Redesigning a Nanobody Interface, One Swap at a Time

Target, a beta-lactamase hydrolase-like protein phosphatase-like domain-containing protein from Gammaproteobacteria (possibly one domain of it): MAANVYVAGQIGEGDVDRIRQLGVQVLVCNRPDGEADQIPSTRMAELARAAGMEFVYLPMSNPDDTAAQAPVFKDILDKGGKVLAYCRTGRRSSALWQVATR
Starting binder, a nanobody: EVQLVESGGGLVQAGGSLRLFCAASGFTISKDYTAWLRQAPGKRREWVALIRASGSTKYADSVKDRFTISRDNAKNTVSLQMNSLKPEDTAIYFCARQGITHKPLWGQGTQVTVSS

A model of the two together, with the target as the first chain:
Amino acid sequence: MAANVYVAGQIGEGDVDRIRQLGVQVLVCNRPDGEADQIPSTRMAELARAAGMEFVYLPMSNPDDTAAQAPVFKDILDKGGKVLAYCRTGRRSSALWQVATR
Amino acid sequence: EVQLVESGGGLVQAGGSLRLFCAASGFTISKDYTAWLRQAPGKRREWVALIRASGSTKYADSVKDRFTISRDNAKNTVSLQMNSLKPEDTAIYFCARQGITHKPLWGQGTQVTVSS
């Protein structure tokens, strides 16, 4: 079975249960803490874990960061199960997926 | 303060070998992934090799079987042994800590030049 990956912009605290209901097993945060209008990664980690998901913080600000995080993201994907990765608009997370799967 | 410092770059003839070092200070290098990336002129920075906290390794296809990443926990360093060097390996080589609590931490880079 091929791994399923969802990419999204910023998710809210109230979205976490819905994300779990989609069968997501790993929630990946690509937004560095301290960006405007974000939910701190520690708070999202608490919510994800309470919902039964693994939470991984893989922050990226630029394409160089993306290149460094890509093989780590590939390791997550290679474990199999459904993954959702998010940043502010989804653009950084989409680039990460493209680099990691290339 | 937390930093990574690369060293060992230089000029080498094609077919030759070079060993790069990445020294960590302010954190324990074995607790996280450490990677080598490289950037050729006018190109994006690309991943080359990584060593996981477990000690297992992973390589980009372009360097597999020619490069070896290793870690010395006692010296808090990671190294990259580069054999059978080709002109296309010419680049600035960076080490990076791929953290789960922070953005990647980068060193300043070390130049490797492979002449034909």

Residues are numbered sequentially along each chain as shown, not by an antibody scheme. The structures and the outcomes below are all computed; nothing here has been measured.

The target site is mostly helical. Its helices supply Asp64, Asp65, Ala67, Ala68, Gln69, Ala70, Pro71, Val72, Lys74, Asp75 and Asp78. Strand residues Val56 and Tyr57 lie alongside, with Pro32, Leu58, Pro59 and Ser61 in loops. The surface therefore mixes small nonpolar patches with several negative charges and one positive charge, Lys74.

In the starting model, the binder's CDR1 and CDR2 face one end of this site. Tyr33 rests on Val72 and hydrogen-bonds to Asp75, Leu50 covers Pro71, and Arg52 and Lys58 both form salt bridges with Asp75. CDR3 covers the rest: Gln98 meets Ala68 and Val72, Lys103 reaches Pro32, Pro59 and Ser61, and Pro104 sits on Asp65, Ala68 and Gln69. The framework adds Leu37, Arg45, Trp47 and Trp106. Each variant below is compared with the best design so far.

1. The first variant carries two swaps, Y33P in CDR1 and R52Y in CDR2. Together they bring a predicted loss, and neither is kept. Pro33 has no steady contact with the target, so Tyr33's packing on Val72 and its hydrogen bond to Asp75 both go. Tyr52 takes over those same two partners, but the salt bridge from Arg52 to Asp75 is gone. A likely reason is that a neutral tyrosine answers Asp75 less well than a charged arginine; the pair cannot show which swap matters more.

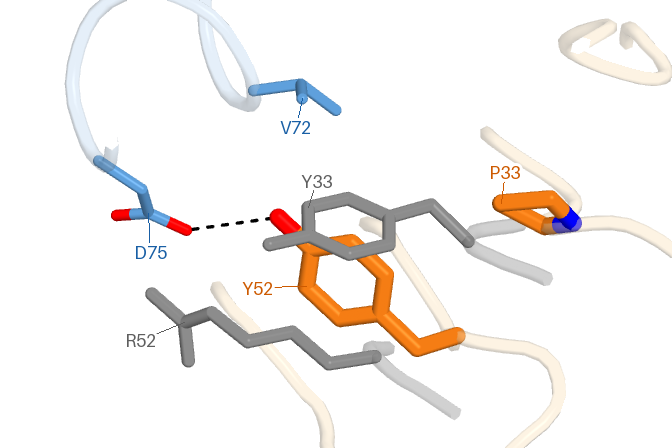
Y33P and R52Y beside the target's Val72 and Asp75, with the old side chains gray, the new ones orange and the target blue. Dashes in these pictures mark polar contacts in a single prediction; only those that persist from model to model count as bonds in the text.

2. Next comes H102Y, in CDR3. The variant shows a predicted loss, so His102 stays. Both the old histidine and the new tyrosine only graze the target's Tyr57 and Pro59. The listed contacts do not explain the drop.

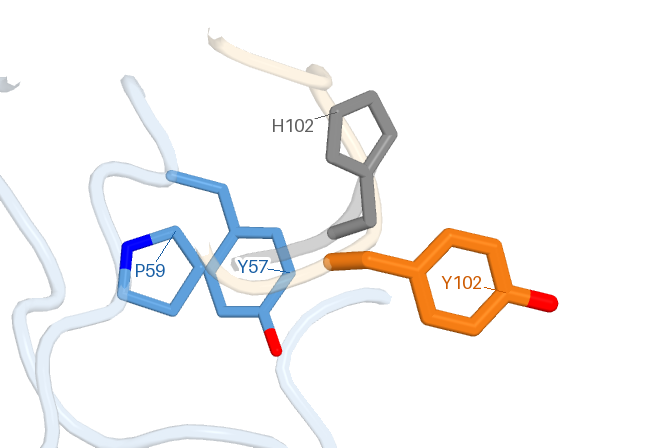
H102Y beside the target's Tyr57 and Pro59.

3. Variant 3 makes the swap I100D, also in CDR3. No real change is predicted, and Ile100 remains. Ile100 makes only slight contact with the target's Tyr57, and Asp100 does the same. With so little touching the target, exchanging a greasy side chain for a charged one probably has little to act on here.

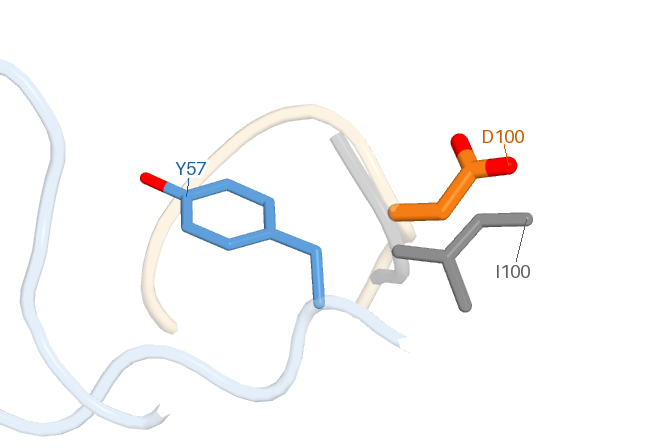
I100D beside the target's Tyr57.

4. The swap P104Y changes a CDR3 residue near the end of the loop. A large predicted loss follows, and Pro104 is retained. The proline sits against the target's Asp65, Ala68 and Gln69, whereas the model cannot place Tyr104 with confidence. Tyrosine is much bulkier than proline, and probably does not fit the same space.

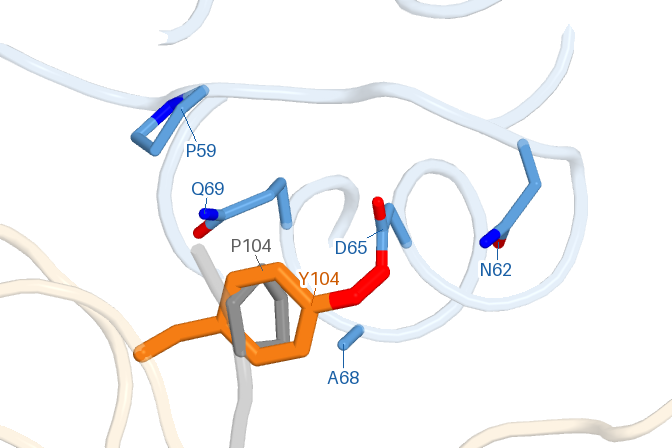
P104Y beside the target's Pro59, Asn62, Asp65, Ala68 and Gln69.

5. At the same position, P104D is tried on the same parent. Again the predicted loss is large, and the swap is dropped. Asp104 has no reliable modelled position, so the proline's contacts with Asp65, Ala68 and Gln69 cannot be counted on. A negative side chain next to the target's Asp65 would be expected to meet repulsion.

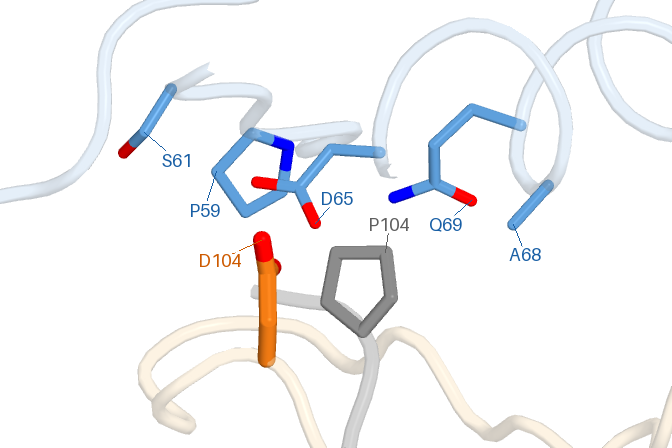
P104D, laid onto the earlier design's pose, beside the target's Pro59, Ser61, Asp65, Ala68 and Gln69.

6. Variant 6 returns to CDR3 position 102 with H102I. This is a large predicted loss, and His102 stays once more. Isoleucine grazes Tyr57 and Pro59 on the target just as histidine does, so the contacts leave the size of the fall unexplained.

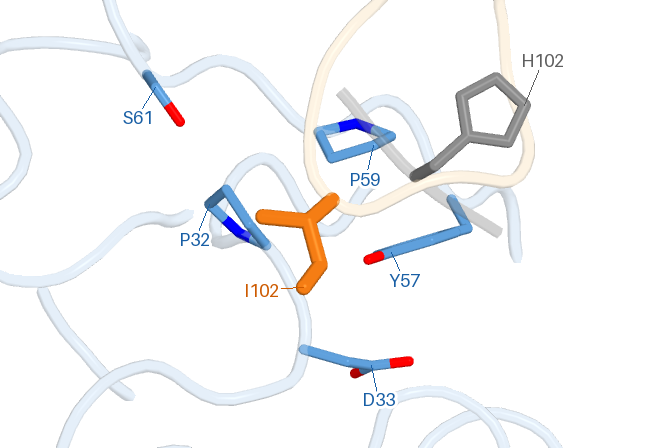
H102I, with the old binder laid onto the new pose, beside the target's Pro32, Asp33, Tyr57, Pro59 and Ser61.

7. One position along, the swap is K103W. The prediction falls far below the best design so far, a large loss, and Lys103 is kept. Lys103 rests on the target's Pro32 and Pro59 and hydrogen-bonds to Ser61; Trp103 has no dependable position in the model. The likely problem is size, since tryptophan's broad rings need far more room than a slim lysine chain.

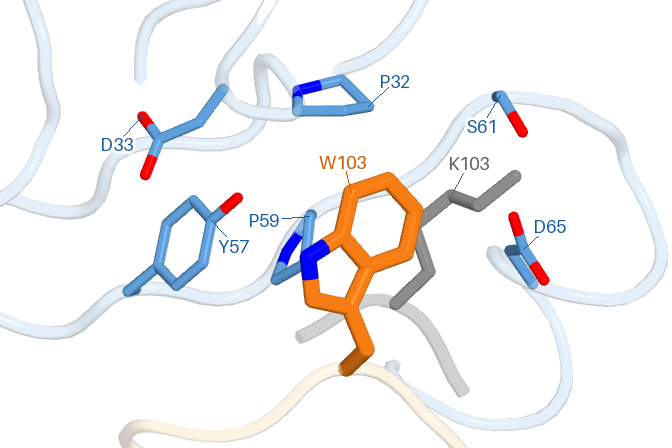
K103W beside the target's Pro32, Asp33, Tyr57, Pro59, Ser61 and Asp65.

8. Two swaps are made together here, K58R in CDR2 and I100P in CDR3. They give a predicted gain, and both are carried forward. Lys58 had a salt bridge with Asp75 and a hydrogen bond to the backbone of Pro71. Arg58 bridges both Asp75 and Asp78 and packs on Pro71 and Lys74, though its charge lies close to the like charge of Lys74. Trp47 also now reaches Lys74, while Pro100 touches Tyr57 as slightly as Ile100 did. The second salt bridge is a plausible source of the gain, but the swaps are not separated.

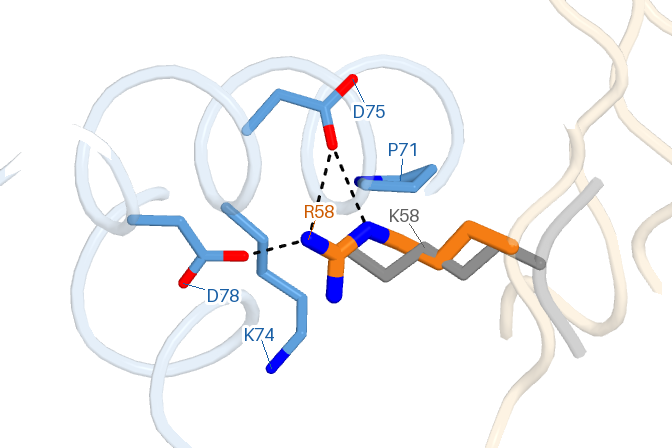
K58R beside the target's Pro71, Lys74, Asp75 and Asp78.

9. On this new parent, variant 9 makes the swap K103P. It earns a predicted loss, and Lys103 remains. Pro103 only brushes Pro59, giving up Pro32 and the hydrogen bond to Ser61. Elsewhere Arg58 loses its salt bridge with Asp78, although Tyr33 regains a hydrogen bond to Asp75. Proline is short and has no polar side-chain group, which probably leaves this stretch of the target poorly served.

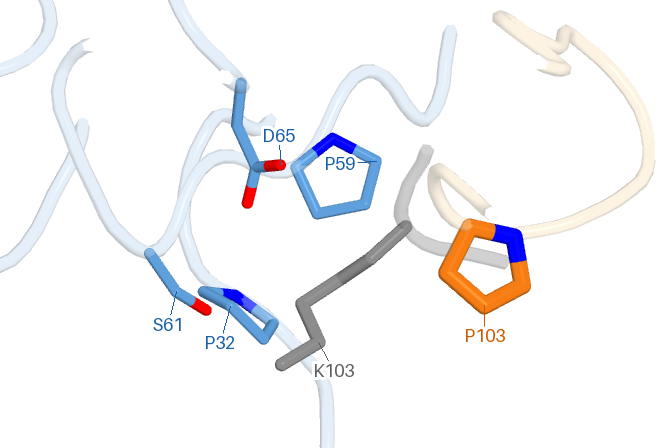
K103P beside the target's Pro32, Pro59, Ser61 and Asp65.

10. Variant 10 carries T101G, in the middle of CDR3. A predicted gain results, and Gly101 joins the best design so far. Thr101 merely touched the target's Tyr57, but Gly101 forms a backbone-to-backbone hydrogen bond with it. The backbones of Gly99 and His102 now hydrogen-bond to Gln69, and Pro100 packs on Val72. Glycine, having no side chain, probably lets the loop settle closer to the target.

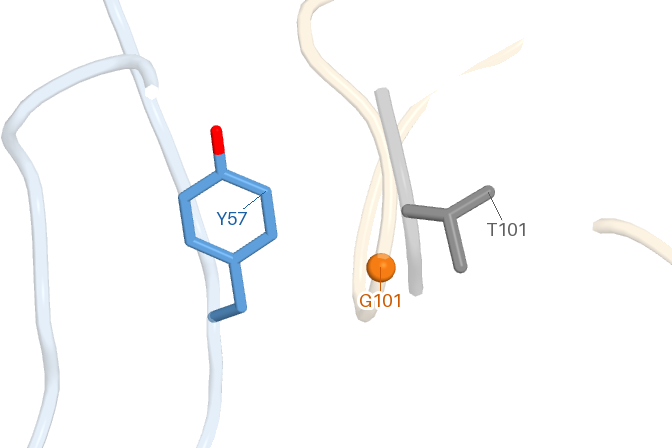
T101G beside the target's Tyr57.

11. With the loop changed, P104Y is tried again. The outcome is another large predicted loss, and Pro104 stays. This time Tyr104 is placed, against Ala68 and Gln69, but it misses Asp65. Gln98 trades its hydrogen bond to the backbone of Ala68 for one to the backbone of Tyr57, Gly99 loses its bond to Gln69, and Pro100 leaves Val72. The bulky ring seems to disturb the neighboring loop contacts.

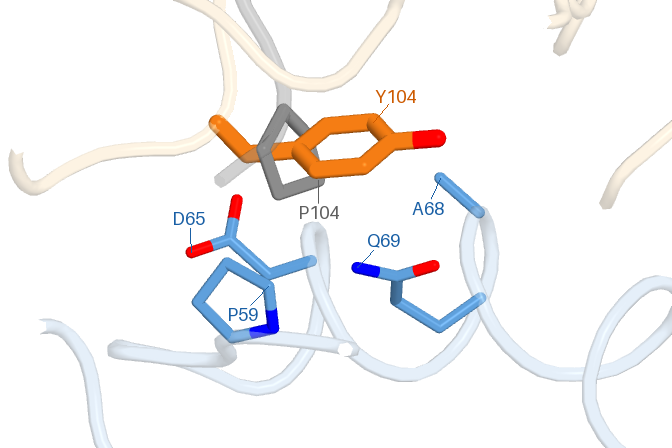
P104Y beside the target's Pro59, Asp65, Ala68 and Gln69.

12. The next swap is H102R, in CDR3. It yields a predicted gain, and Arg102 is carried forward. The backbone hydrogen bond from position 102 to Gln69 is present before and after, so it cannot account for the change. What is new is a salt bridge between the neighboring Lys103 and the target's Asp65. Added positive charge may also suit a site so rich in aspartates.

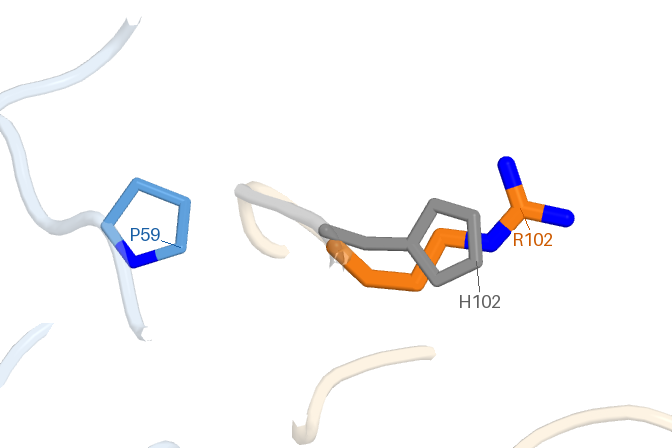
H102R beside the target's Pro59.

13. Variant 13 pairs R58D in CDR2 with G99N in CDR3. A large predicted loss follows, and both are discarded. Asp58 keeps none of Arg58's contacts with Pro71, Lys74, Asp75 and Asp78, and Asn99 loses the backbone hydrogen bond to Gln69. Lys103 also drops its salt bridge with Asp65. Placing a negative charge opposite Asp75 and Asp78 is probably unfavorable, but the share owed to each swap is unknown.

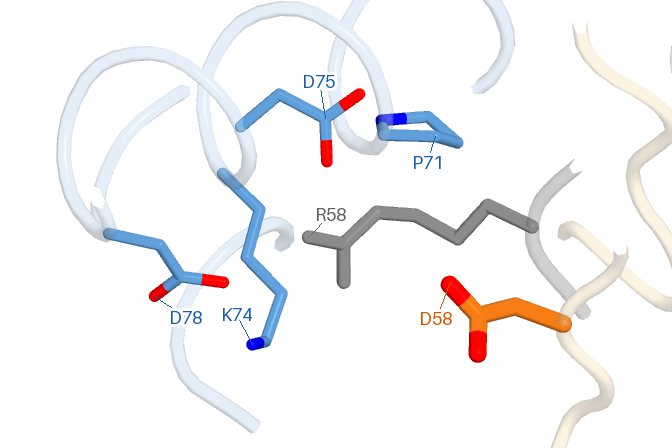
R58D beside the target's Pro71, Lys74, Asp75 and Asp78.

14. Here R52Q in CDR2 comes with G101D in CDR3. The predicted loss is large, and the parent is unchanged. Gln52 still hydrogen-bonds to Asp75 but, being neutral, cannot form Arg52's salt bridge. Asp101 merely touches Tyr57 and Pro59, without glycine's backbone bond to Tyr57, and Gln98 loses its contacts with Ala68. Either swap could plausibly do harm, and the pair does not say which dominates.

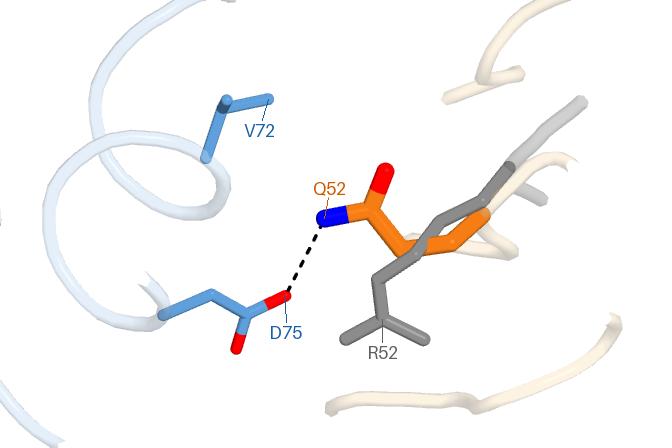
R52Q beside the target's Val72 and Asp75.

15. Variant 15 tests position 52 alone, with R52K. It gives a predicted loss, so Arg52 stays. Lys52 preserves both the positive charge and the salt bridge with Asp75. The listed losses are Trp47's packing on Lys74 and the closeness of like charges between Arg58 and Lys74, and these hardly explain the result.

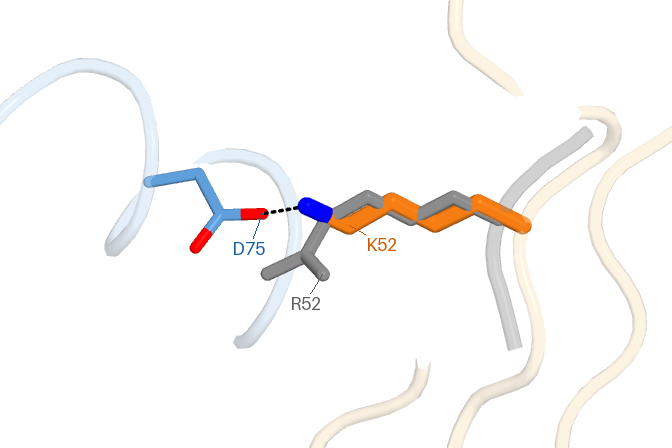
R52K beside the target's Asp75.

16. The swap K103N follows, in CDR3. Essentially no change is predicted, and Lys103 is kept. Asn103 still packs on Pro59 but gives up Pro32 and the salt bridge with Asp65, and Pro104 loses touch with Ala68. Asparagine is small and polar, which may be why it is tolerated where tryptophan and proline are not.

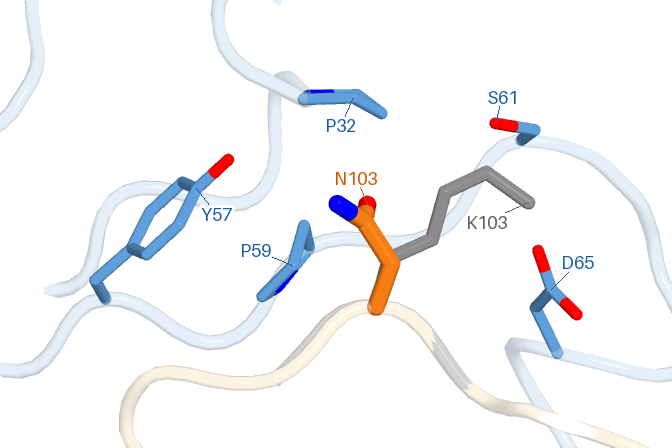
K103N beside the target's Pro32, Tyr57, Pro59, Ser61 and Asp65.

17. In CDR2, variant 17 makes the swap L50R. The result is a predicted loss, and Leu50 remains. Arg50 still packs on Pro71 and even adds a salt bridge with Asp75. Against that, Trp47 loses Lys74, Arg58 loses Pro71, and Gln98 exchanges Ala68 for Val72. A longer, charged side chain probably crowds a spot that suits a compact, greasy one.

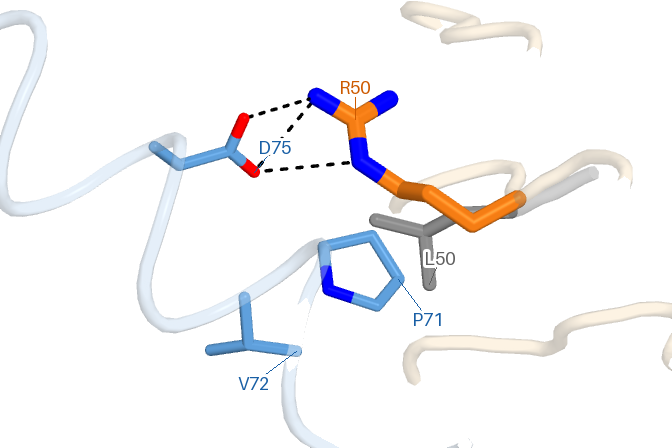
L50R beside the target's Pro71, Val72 and Asp75.

18. Two CDR3 swaps, G99A and P104H, arrive together. They cause a large predicted loss, and neither is adopted. His104 reaches the same Asp65, Ala68 and Gln69 as Pro104, but Ala99 lacks glycine's backbone hydrogen bond to Gln69. Trp47 and Arg58 also lose packing, on Lys74 and Pro71 respectively. Even a small added side chain at position 99 may disturb the loop, though the effect of histidine is not isolated.

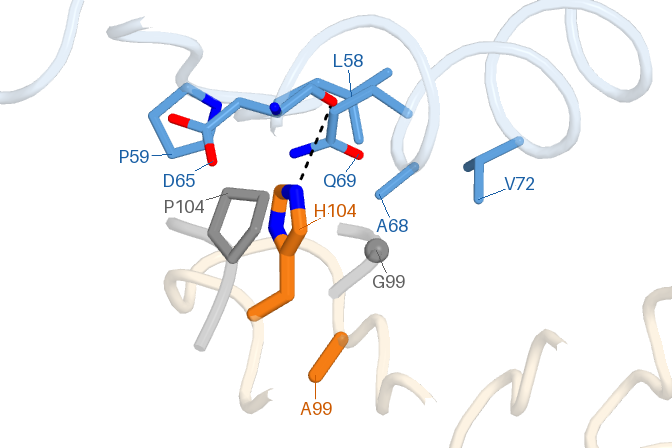
G99A and P104H beside the target's Leu58, Pro59, Asp65, Ala68, Gln69 and Val72.

19. This variant combines G101L and P104T, again in CDR3. The outcome is a large predicted loss, and the parent stands. Leu101 and Thr104 both make only weak contact with the target. The backbone bonds from Gly99 and Arg102 to Gln69 disappear, and Pro100 leaves Val72 while gaining a backbone bond to Tyr57. Leucine's bulk probably upsets the close loop that glycine allows, but the harm cannot be divided between the two swaps.

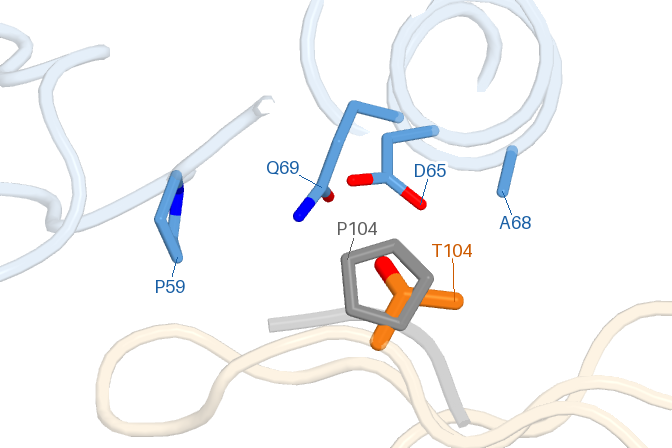
P104T beside the target's Pro59, Asp65, Ala68 and Gln69.

The overall best is therefore the design from variant 12, which differs from the start by K58R, I100P, T101G and H102R and shows a large predicted gain over it.
Final binder: EVQLVESGGGLVQAGGSLRLFCAASGFTISKDYTAWLRQAPGKRREWVALIRASGSTRYADSVKDRFTISRDNAKNTVSLQMNSLKPEDTAIYFCARQGPGRKPLWGQGTQVTVSS

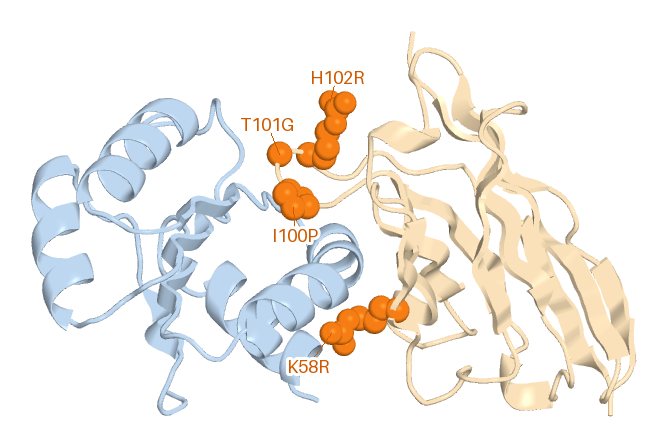
The whole final complex, with the target pale blue, the binder pale orange and the side chains that differ from the start as orange spheres.

What does this target want from a binder? Facing Asp75 and Asp78, the predictions favor arginine at binder positions 52 and 58. At 52, even lysine costs something; at 58, arginine's advantage over lysine was seen only alongside I100P. Position 50 favors leucine over arginine, against Pro71, even though arginine finds a salt bridge there.

In CDR3, the predictions favor a close-lying loop. Glycine at 101 helps by itself, and larger residues there appear only in losing pairs. Glycine at 99 also looks worth keeping, though its replacements were never tested alone. Proline at 104 is the firmest preference: tyrosine and aspartate each fail alone, and histidine and threonine fail in company. Position 102 favors arginine over histidine, with tyrosine and isoleucine worse than histidine in the earlier loop. Position 103 accepts lysine or asparagine, but not tryptophan or proline. Position 100 is less clear, since aspartate changes nothing and proline came with another swap.

The things to avoid, then, are bulk at 101, 103 and 104, and negative charge facing the target's aspartates. A new salt bridge is also no guarantee of a predicted gain if it disturbs the packing around it.